# Editing a minibinder against a gammaproteobacterial acyltransferase

The target is an acyltransferase from Gammaproteobacteria, or possibly one domain of it.

Target sequence: MSNVTIYSETSITVGDNTLLGAGVKIWDTDFHSLDAKIRMTPGDRGVSAAISIGKNCFIGAGSMILKGVSIGDNAVIGAGSVVAKDVPDNEVWAGNPCRFIKKICP

Starting binder sequence: SPLVQELTIFLDPDKDGKFSKATITLDDSKDEVVKTFRDPKSGVPITITARRISDGFFKVTVEYRDKNGNVHVITMSMRLPPPPQ

The predicted pose of the binder on its target:
């Protein structure tokens, strides 16, 4: 069975009733520097930035949520997406890179 | 066959780039499972609670303390996939 994987270097919050699909990954860090010279040093670290996922979201199976992303309440992320940008409340986003698909109208 | 969802969490309580692994299995036959892990380097306890809210639907809480003594909590909801037809 695929599992949900979370790497939290600084902060990850997930709101109530948010559904995480199988194989979802949520990583608030790059792990390593983007600079190759720094990656060769013992002090190598990636940039980390907090992730916030709102309430009542549906994060589709196999999606990745990257550092510093805020996902608003009631948002839907299509399966297999890579979310590197903020997603507003009440929207459907999908793809790699993740992009706006439609609004969810109450 | 039974459906199983595993949650794997890697935490860096010391903020040194070295992550500690904690894993829990969601089990629809139990109302609650609590597991405590200790970070091998710091000894800091990491507690994962998985509580069944309804059939196949769980609330999961991860609580840990960083090296400065601050308590961190991650709360999420997870649903097991439906059985195949």
């Amino acid at each position: 069975m695929s599992n949900v994987t979370i790497y939290s270097e600084t902060s990850i919050t997930v709101g109530d009733n948010t559904l995480l699909g199988a194989g979802v990954k949520i990583w608030d860090t790059d792990f390593h520097s983007l600079d190759a010279k720094i990656r060769m040093t013992p002090g190598d670290r990636g940039v980390s930035a907090a992730i916030s996922i709102g309430k009542n979201c549906f994060i589709g199976a196999g999606s990745m949520i990257l550092k510093g992303v805020s996902i608003g309440d009631n948002a839907v992320i299509g399966a297999g997406s890579v979310v590197a940008k903020d997603v507003p409340d009440n929207e459907v986003w999908a793809g790699n890179p993740c992009r706006f698909i439609k609004k969810i109208c109450p | 066959s039974p459906l199983v969802q595993e949650l794997t969490i890697f935490l860096d309580p010391d903020k040194d780039g070295k992550f500690s692994k904690a894993t829990i299995t969601l089990d629809d036959s139990k109302d609650e499972v609590v597991k405590t892990f200790r970070d091998p380097k710091s000894g800091v306890p990491i507690t994962i609670t998985a509580r069944r809210i309804s059939d196949g639907f769980f609330k999961v809480t991860v609580e840990y303390r960083d090296k400065n003594g601050n308590v961190h909590v991650i709360t999420m909801s997870m649903r097991l996939p439906p059985p195949p037809q």

All structures and effects described here are computed predictions, and none has been checked by experiment.

## The first strand and the loops

Round 1 gives the binder arginine in place of Val4, arginine in place of Asp12 and leucine in place of Ile74. It ranks about level with the starting sequence, which remains the working design. In a binder loop, Asp12 sits near the like-charged target Glu9. Arg12 forms a salt bridge there but also approaches the target's positive Arg45, which may offset the benefit. Arg4, on the first strand, finds no lasting partner, while Leu74, on the sixth, rests against target Ile12.

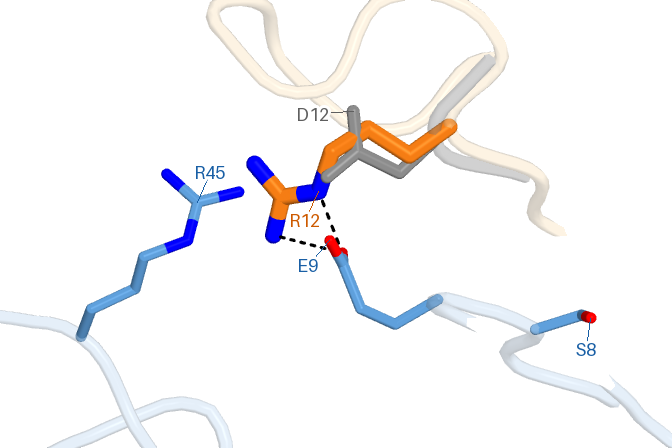
Arginine in place of Asp12 near target Ser8, Glu9 and Arg45, with the old side chain gray, the new one orange and target residues blue. Only one of the repeated predictions is pictured each time, with dashes for its possible hydrogen bonds; some don't hold up in repeat predictions, and the text doesn't count them.

Round 2 tries leucine in place of Pro81, in the binder's tail. Predicted affinity is essentially unchanged, and the edit is dropped. The proline has no persistent contact, and the leucine only grazes target Ala22.

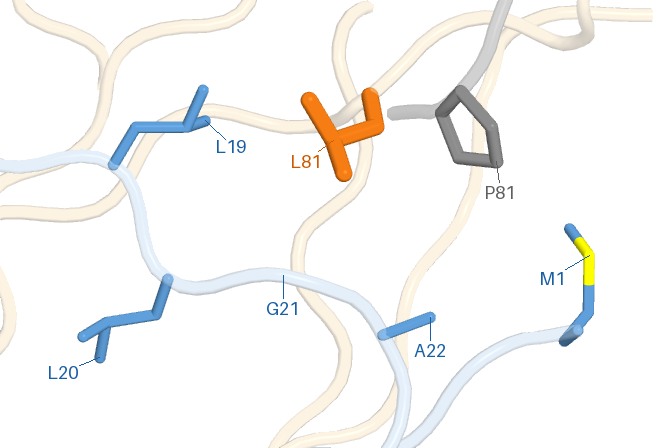
Leucine in place of Pro81, with target Met1 and Leu19 through Ala22.

Round 3 combines lysine in place of Glu6, leucine in place of Phe10 and glycine in place of Met76. The variant ranks far worse and is discarded, with no reliable bound arrangement to inspect. In the working design, Glu6 and Phe10 pair through their backbones with the target strand running from Val4 to Ser8. Phe10 also covers target Thr5 and Tyr7, while Met76, on the sixth strand, meets target Ile6 and Val14. Shrinking both hydrophobic side chains plausibly leaves gaps, though neither is tested alone.

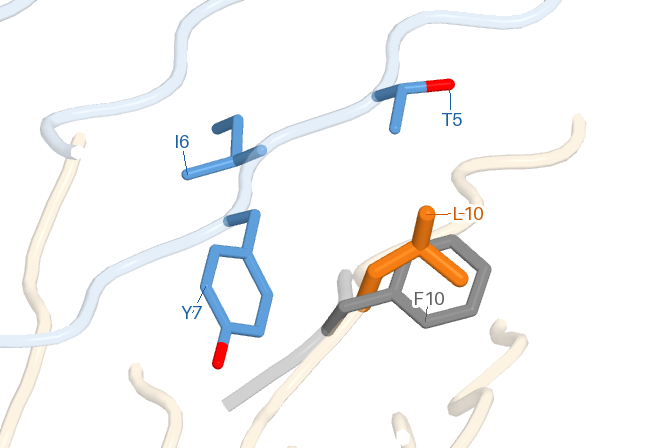
Leucine in place of Phe10, beside target Thr5, Ile6 and Tyr7.

Round 4 brings tyrosine in place of Phe10, arginine in place of Asp12 and leucine in place of Met78. The result is a predicted gain and becomes the working design. Tyr10 preserves the ring's contacts, and Arg12 turns the repulsion with target Glu9 into a salt bridge. On the sixth strand, Leu78 meets target Val14 and Leu20, where methionine met Val4. Elsewhere, binder Asp16 gains a salt bridge to target Arg45, and binder Lys59 loses its bridge to target Asp16. Better charge matching and hydrophobic fit may both contribute, although Arg12 brought no net gain in round 1.

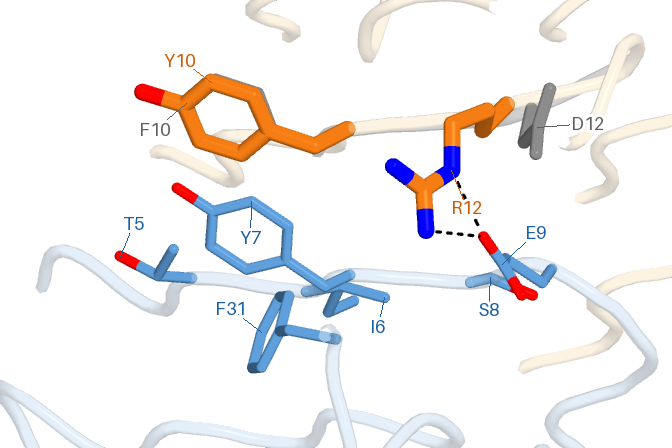
Tyrosine in place of Phe10 and arginine in place of Asp12, with target Thr5 through Glu9 and Phe31.

## The sixth strand and the side facing target Glu9

Round 5 introduces proline in place of Phe19, arginine in place of His72 and glycine in place of Ser77. This is a large predicted loss, and the edits are set aside. The variant's placement is uncertain, so only the old contacts offer clues. Phe19, in a loop, lies against target Tyr7, Glu9 and Phe31, a surface proline could hardly cover. On the sixth strand, His72 hydrogen-bonds to the backbone of target Glu9 and Thr10, and Ser77 bonds with target Val14, Asp16 and Asn17. The loss cannot be assigned to any one edit.

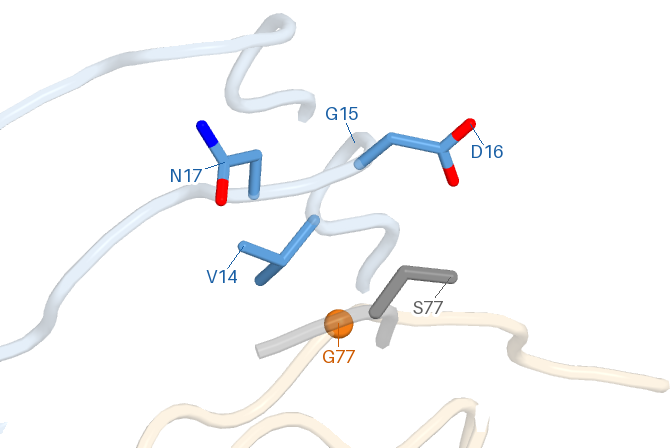
Glycine in place of Ser77, laid onto the earlier design's pose beside target Val14 through Asn17.

Round 6 has tyrosine in place of Arg12, threonine in place of Ile74 and arginine in place of Pro84. Predicted affinity is much lower, so the working design stands. No dependable model of the complex emerges. Tyrosine cannot reproduce the salt bridge to target Glu9, and threonine offers less hydrophobic surface than Ile74 presents to target Ser8 and Ile12. Either could matter, whereas Pro84, in the tail, has no regular contact to lose.

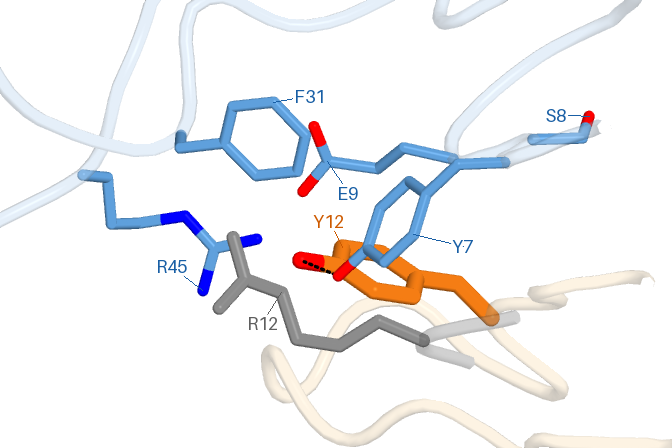
Tyrosine in place of Arg12, with target Tyr7, Ser8, Glu9, Phe31 and Arg45.

Round 7 puts phenylalanine in place of Tyr10, asparagine in place of Asp16 and isoleucine in place of Leu78. These edits are predicted to destabilize the complex greatly and are not kept. Phe10 makes the same contacts as tyrosine. The neutral Asn16 gives up the loop's salt bridge to target Arg45, and Ile78 keeps target Leu20 but loses Val14. Backbone bonds from binder Val73 and Ser77 also disappear, suggesting that the sixth strand sits less well.

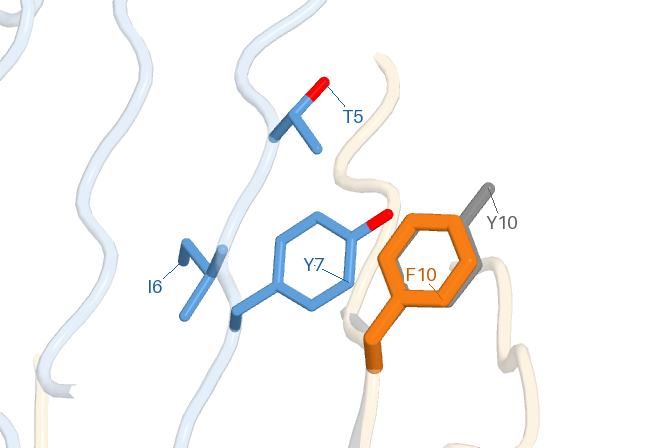
Phenylalanine in place of Tyr10, next to target Thr5, Ile6 and Tyr7.

Round 8 tests leucine in place of Lys15, phenylalanine in place of Tyr64 and arginine in place of Met76. The design ranks far worse and is dropped, its bound position unresolved. Leucine cannot form the salt bridge that Lys15 extends from its loop to target Glu9, while Tyr64, on the fifth strand, only brushes target Ser8. Arg76 would push a charge toward target Ile6 and Val14. Together with round 3, this suggests that position 76 needs a hydrophobic side chain.

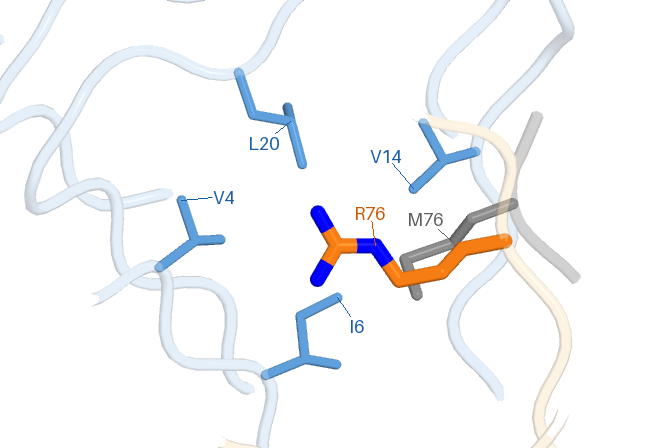
Arginine in place of Met76, with target Val4, Ile6, Val14 and Leu20.

## Positions facing target Asn3 and Thr13

Round 9 uses arginine in place of Thr8, arginine in place of Phe57 and proline in place of Thr75. The combination is predicted to stabilize the complex and is carried forward. Arg8 lies along target Asn3 while preserving the first strand's backbone pairing. On the fifth strand, Phe57 rested against the polar target residues Asp16 and Asn17, and arginine seems a better match, forming a salt bridge and a hydrogen bond with them, respectively. Pro75, on the sixth strand, has no amide hydrogen and loses the backbone bond to target Ile12, but it keeps the one to Val14 and settles against Thr13.

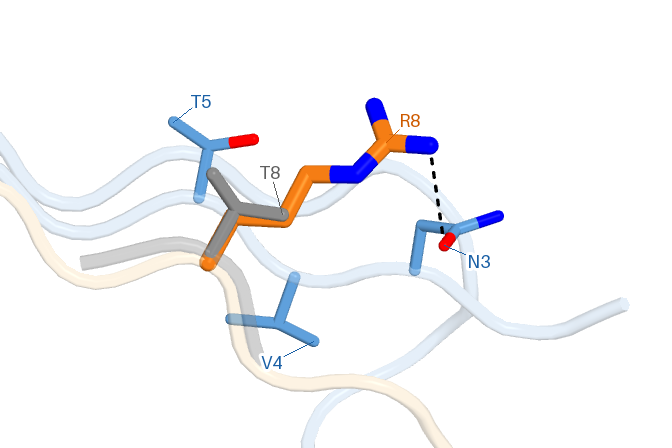
Arginine in place of Thr8, beside target Asn3, Val4 and Thr5.

Round 10 makes two edits on the first strand, aspartate in place of Glu6 and tryptophan in place of Arg8. The pair ranks better, giving a new working design. Both residues lie against target Asn3, so closer coverage there may help. Asp6 keeps its backbone pairing with target Val4 but not Ser2, and binder Arg57 loses its salt bridge to target Asp16. The contacts therefore explain the gain only in part.

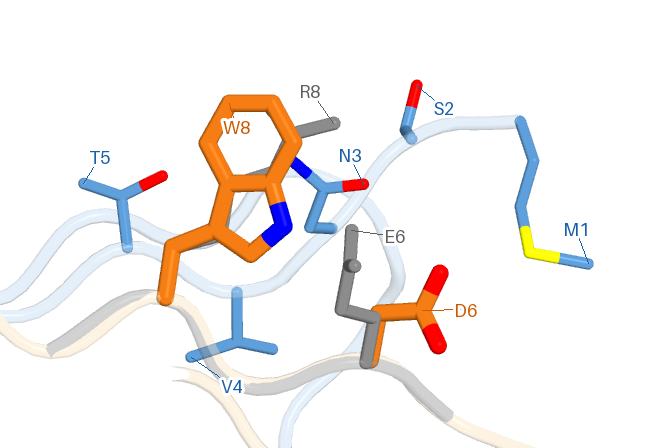
Tryptophan in place of Arg8 and aspartate in place of Glu6, with target Met1 through Thr5.

Round 11 takes threonine in place of Trp8, asparagine in place of Asp14 and lysine in place of Pro75. Predicted affinity is lower, and none of the edits is retained. Thr8 hydrogen-bonds to target Asn3 instead of lying against it, and loop position 14 stays clear of the target. Lys75 restores the backbone bond to target Ile12 but loses the contact with Thr13. Proline's fit or rigidity may be worth more than that bond.

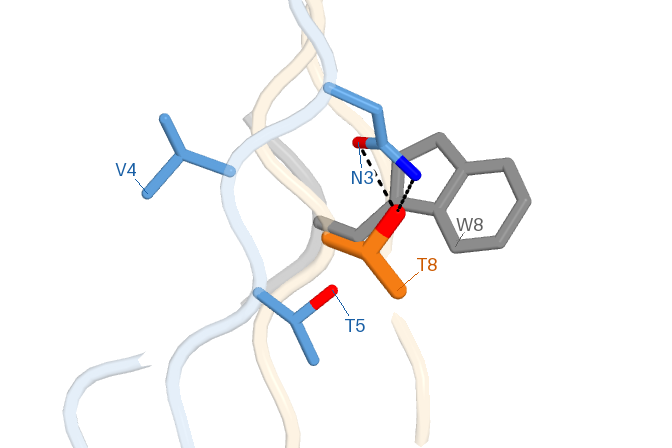
Threonine in place of Trp8, near target Asn3, Val4 and Thr5.

Round 12 combines threonine in place of Tyr10, threonine in place of Lys59 and tryptophan in place of Pro75. The outcome is a predicted loss, leaving the working design as it is. Thr10 still touches target Tyr7 but no longer covers Thr5. On the fifth strand, Thr59 lacks the salt bridge that lysine is again making to target Asp16. Trp75, like Lys75, regains the bond to target Ile12 and loses Thr13, which fits a preference for proline without isolating it.

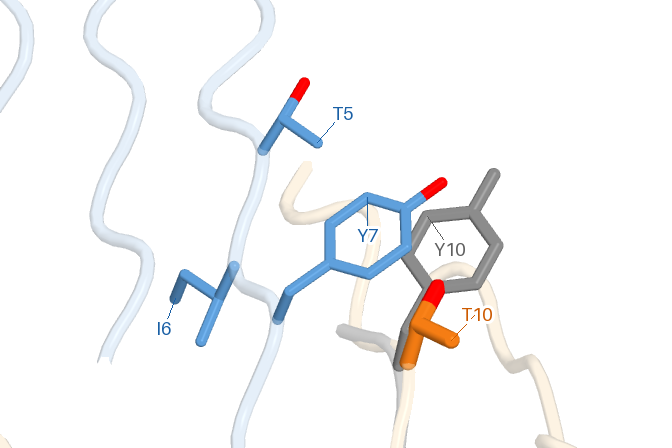
Threonine in place of Tyr10, with target Thr5, Ile6 and Tyr7.

## The sixth strand and the tail

Round 13 makes a single edit, tryptophan in place of Leu80. It ranks far worse and is rejected. Leucine, just past the sixth strand, makes only glancing contact with target Leu19, whereas tryptophan reaches target Met1. Other tail residues gain contacts, but binder Ile9 loses target Ile6, and binder Lys15 loses its backbone bond to target Arg45. The bulky ring appears to disturb the fit well beyond its own site.

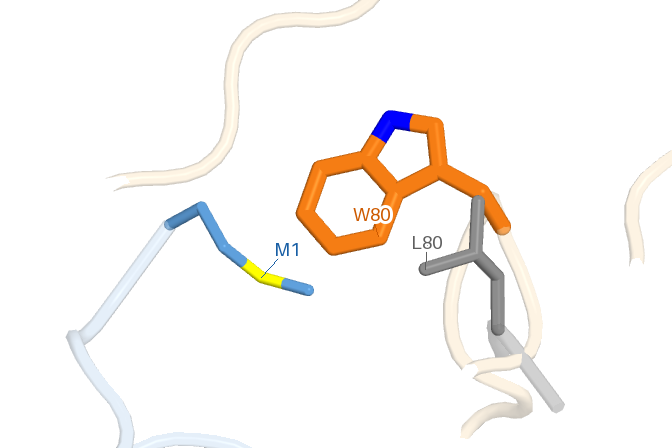
Tryptophan in place of Leu80, with target Met1.

Round 14 tries glycine in place of Ser77 on its own. Predicted affinity is higher, and the edit joins the working design. Serine's contacts with target Asp16 vanish, but the backbone now pairs with target Asn17 as well as Val14 and Thr18. Glycine's small size and flexibility may let the sixth strand follow the target where it passes from strand into loop. The loss in round 5 therefore probably came from the accompanying edits.

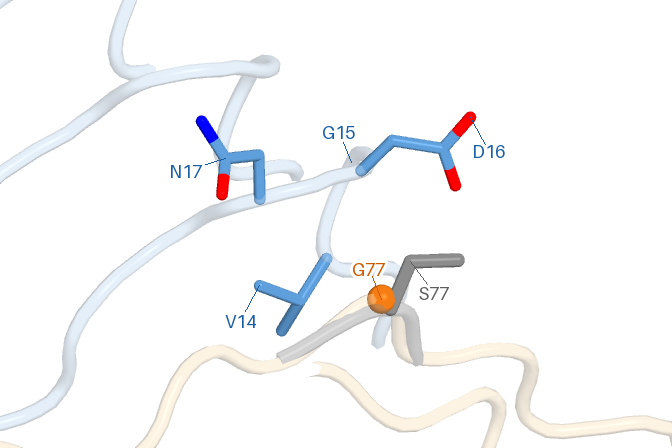
Glycine in place of Ser77, beside target Val14 through Asn17.

Round 15 brings arginine in place of Val4, methionine in place of Ile74 and leucine in place of Met76. The ranking hardly moves, and the edits are not adopted. Arg4 just skims target Ser2. Met74 reaches target Ser8 and Ser11 as well as Ile12, while Leu76 loses target Ile6, keeps Val14 and adds Ile12 and Thr13. Binder Lys15 also loses its bonds to target Glu9. Positions 74 and 76 seem to accept other hydrophobic side chains of similar size.

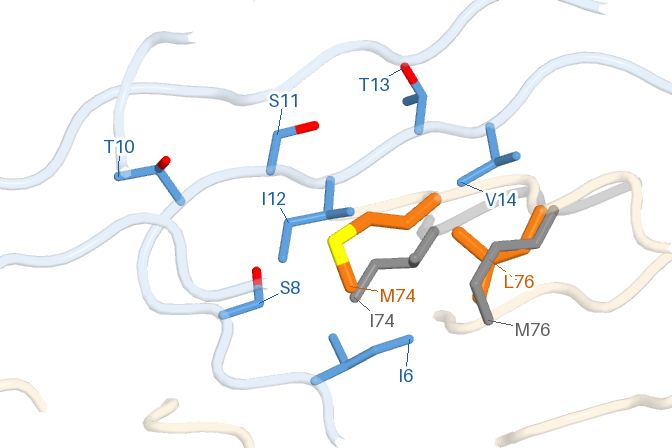
Leucine in place of Met76 and methionine in place of Ile74, with target Ile6, Ser8 and Thr10 through Val14.

Round 16 pairs threonine in place of Trp8 with leucine in place of Pro81. There is no clear predicted gain or loss, so neither is kept. Thr8 again hydrogen-bonds to target Asn3 with its backbone pairing intact, and Leu81 takes over the contact proline now has with target Leu19. Tryptophan thus looks dispensable here, pointing to the other edits as the likelier cause of the loss in round 11.

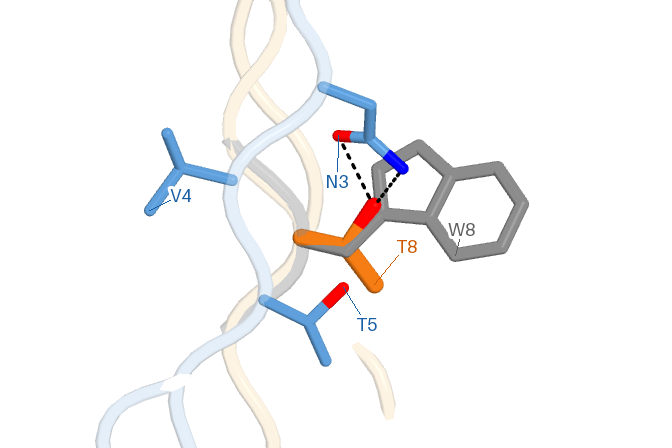
Threonine in place of Trp8, alongside target Asn3, Val4 and Thr5.

Round 17 isolates leucine in place of Pro81. It ranks about the same, and proline stays. Either nonpolar side chain can rest on target Leu19. Binder Arg57 loses its hydrogen bond to target Asn17 at no evident cost.

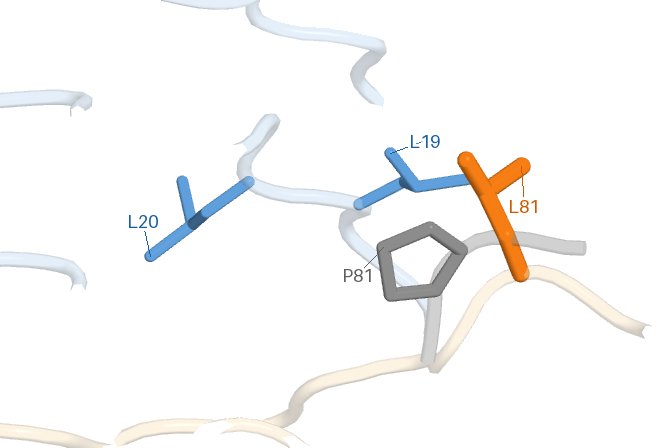
Leucine in place of Pro81, with target Leu19 and Leu20.

## Charged side chains beside the strands

Round 18 puts arginine in place of Lys59. Predicted affinity holds steady, and the working design keeps lysine. Despite its matching charge, arginine does not maintain the salt bridge to target Asp16. That bridge has come and gone in other rounds and probably contributes little.

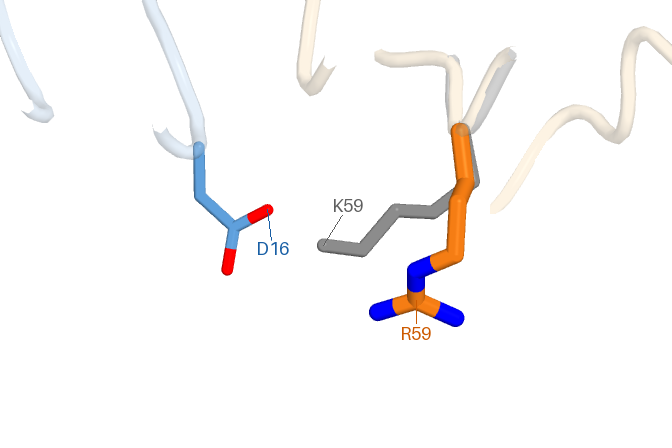
Arginine in place of Lys59, with target Asp16.

Round 19 combines threonine in place of Trp8, proline in place of Lys15 and leucine in place of Val44. The set is predicted to destabilize the complex and is dropped. Thr8 behaves as in round 16, and position 44, on the fourth strand, stays away from the target. Pro15 keeps the backbone bond to target Arg45 but loses all of lysine's contacts with Glu9. It is the likeliest cause, perhaps also by constraining the loop, since round 15 lost the bonds to target Glu9 without a net penalty.

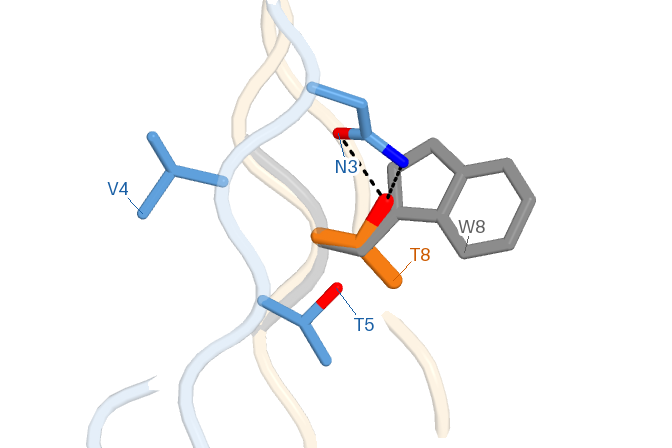
Threonine in place of Trp8, shown against target Asn3, Val4 and Thr5.

## The whole interface

The best design overall comes from round 14 and carries Asp6, Trp8, Tyr10, Arg12, Arg57, Pro75, Gly77 and Leu78. It ranks far better than the start, and its interface is modelled with confidence.

Final binder sequence: SPLVQDLWIYLRPDKDGKFSKATITLDDSKDEVVKTFRDPKSGVPITITARRISDGRFKVTVEYRDKNGNVHVIPMGLRLPPPPQ

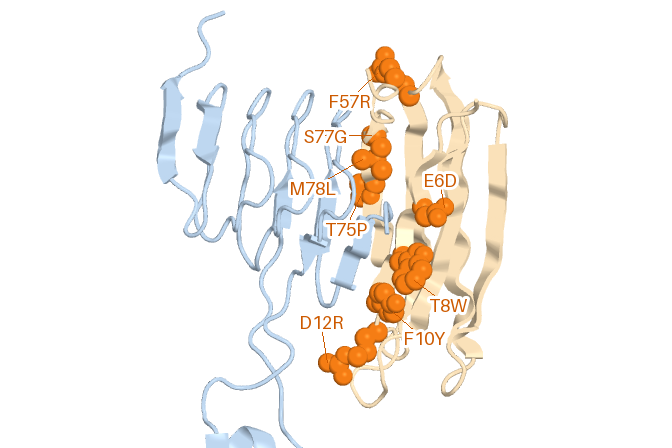
The whole final complex, with the target pale blue, the binder pale orange and side chains that differ from the start as orange spheres.

The predictions favor a binder that pairs its backbone with two stretches of this target. Binder positions 6, 8 and 10 follow target Val4 through Ser8, while 75, 77 and 79 follow target Val14 through Thr18. Glycine at 77 is the one gain traced to a single edit, and proline at 75 is supported only in combinations.

Around these strands, the models favor medium-sized hydrophobic side chains at binder positions 74, 76 and 78, facing target Ile6, Ile12, Val14 and Leu20. Aromatic rings at 10 and 19 suit the surface around target Tyr7. Positive side chains at 12 and 15 complement target Glu9, binder Asp16 can pair with target Arg45, and arginine at 57 suits target Asp16 and Asn17. Positions 4, 8, 59 and 81 tolerate some variation.

The clearest edit to avoid is tryptophan at 80. With less certainty, because they come with other edits, the predictions also disfavor glycine or a charge at 76, threonine at 74, loss of the rings at 10 and 19, and removal of the charges at 12, 15 and 16.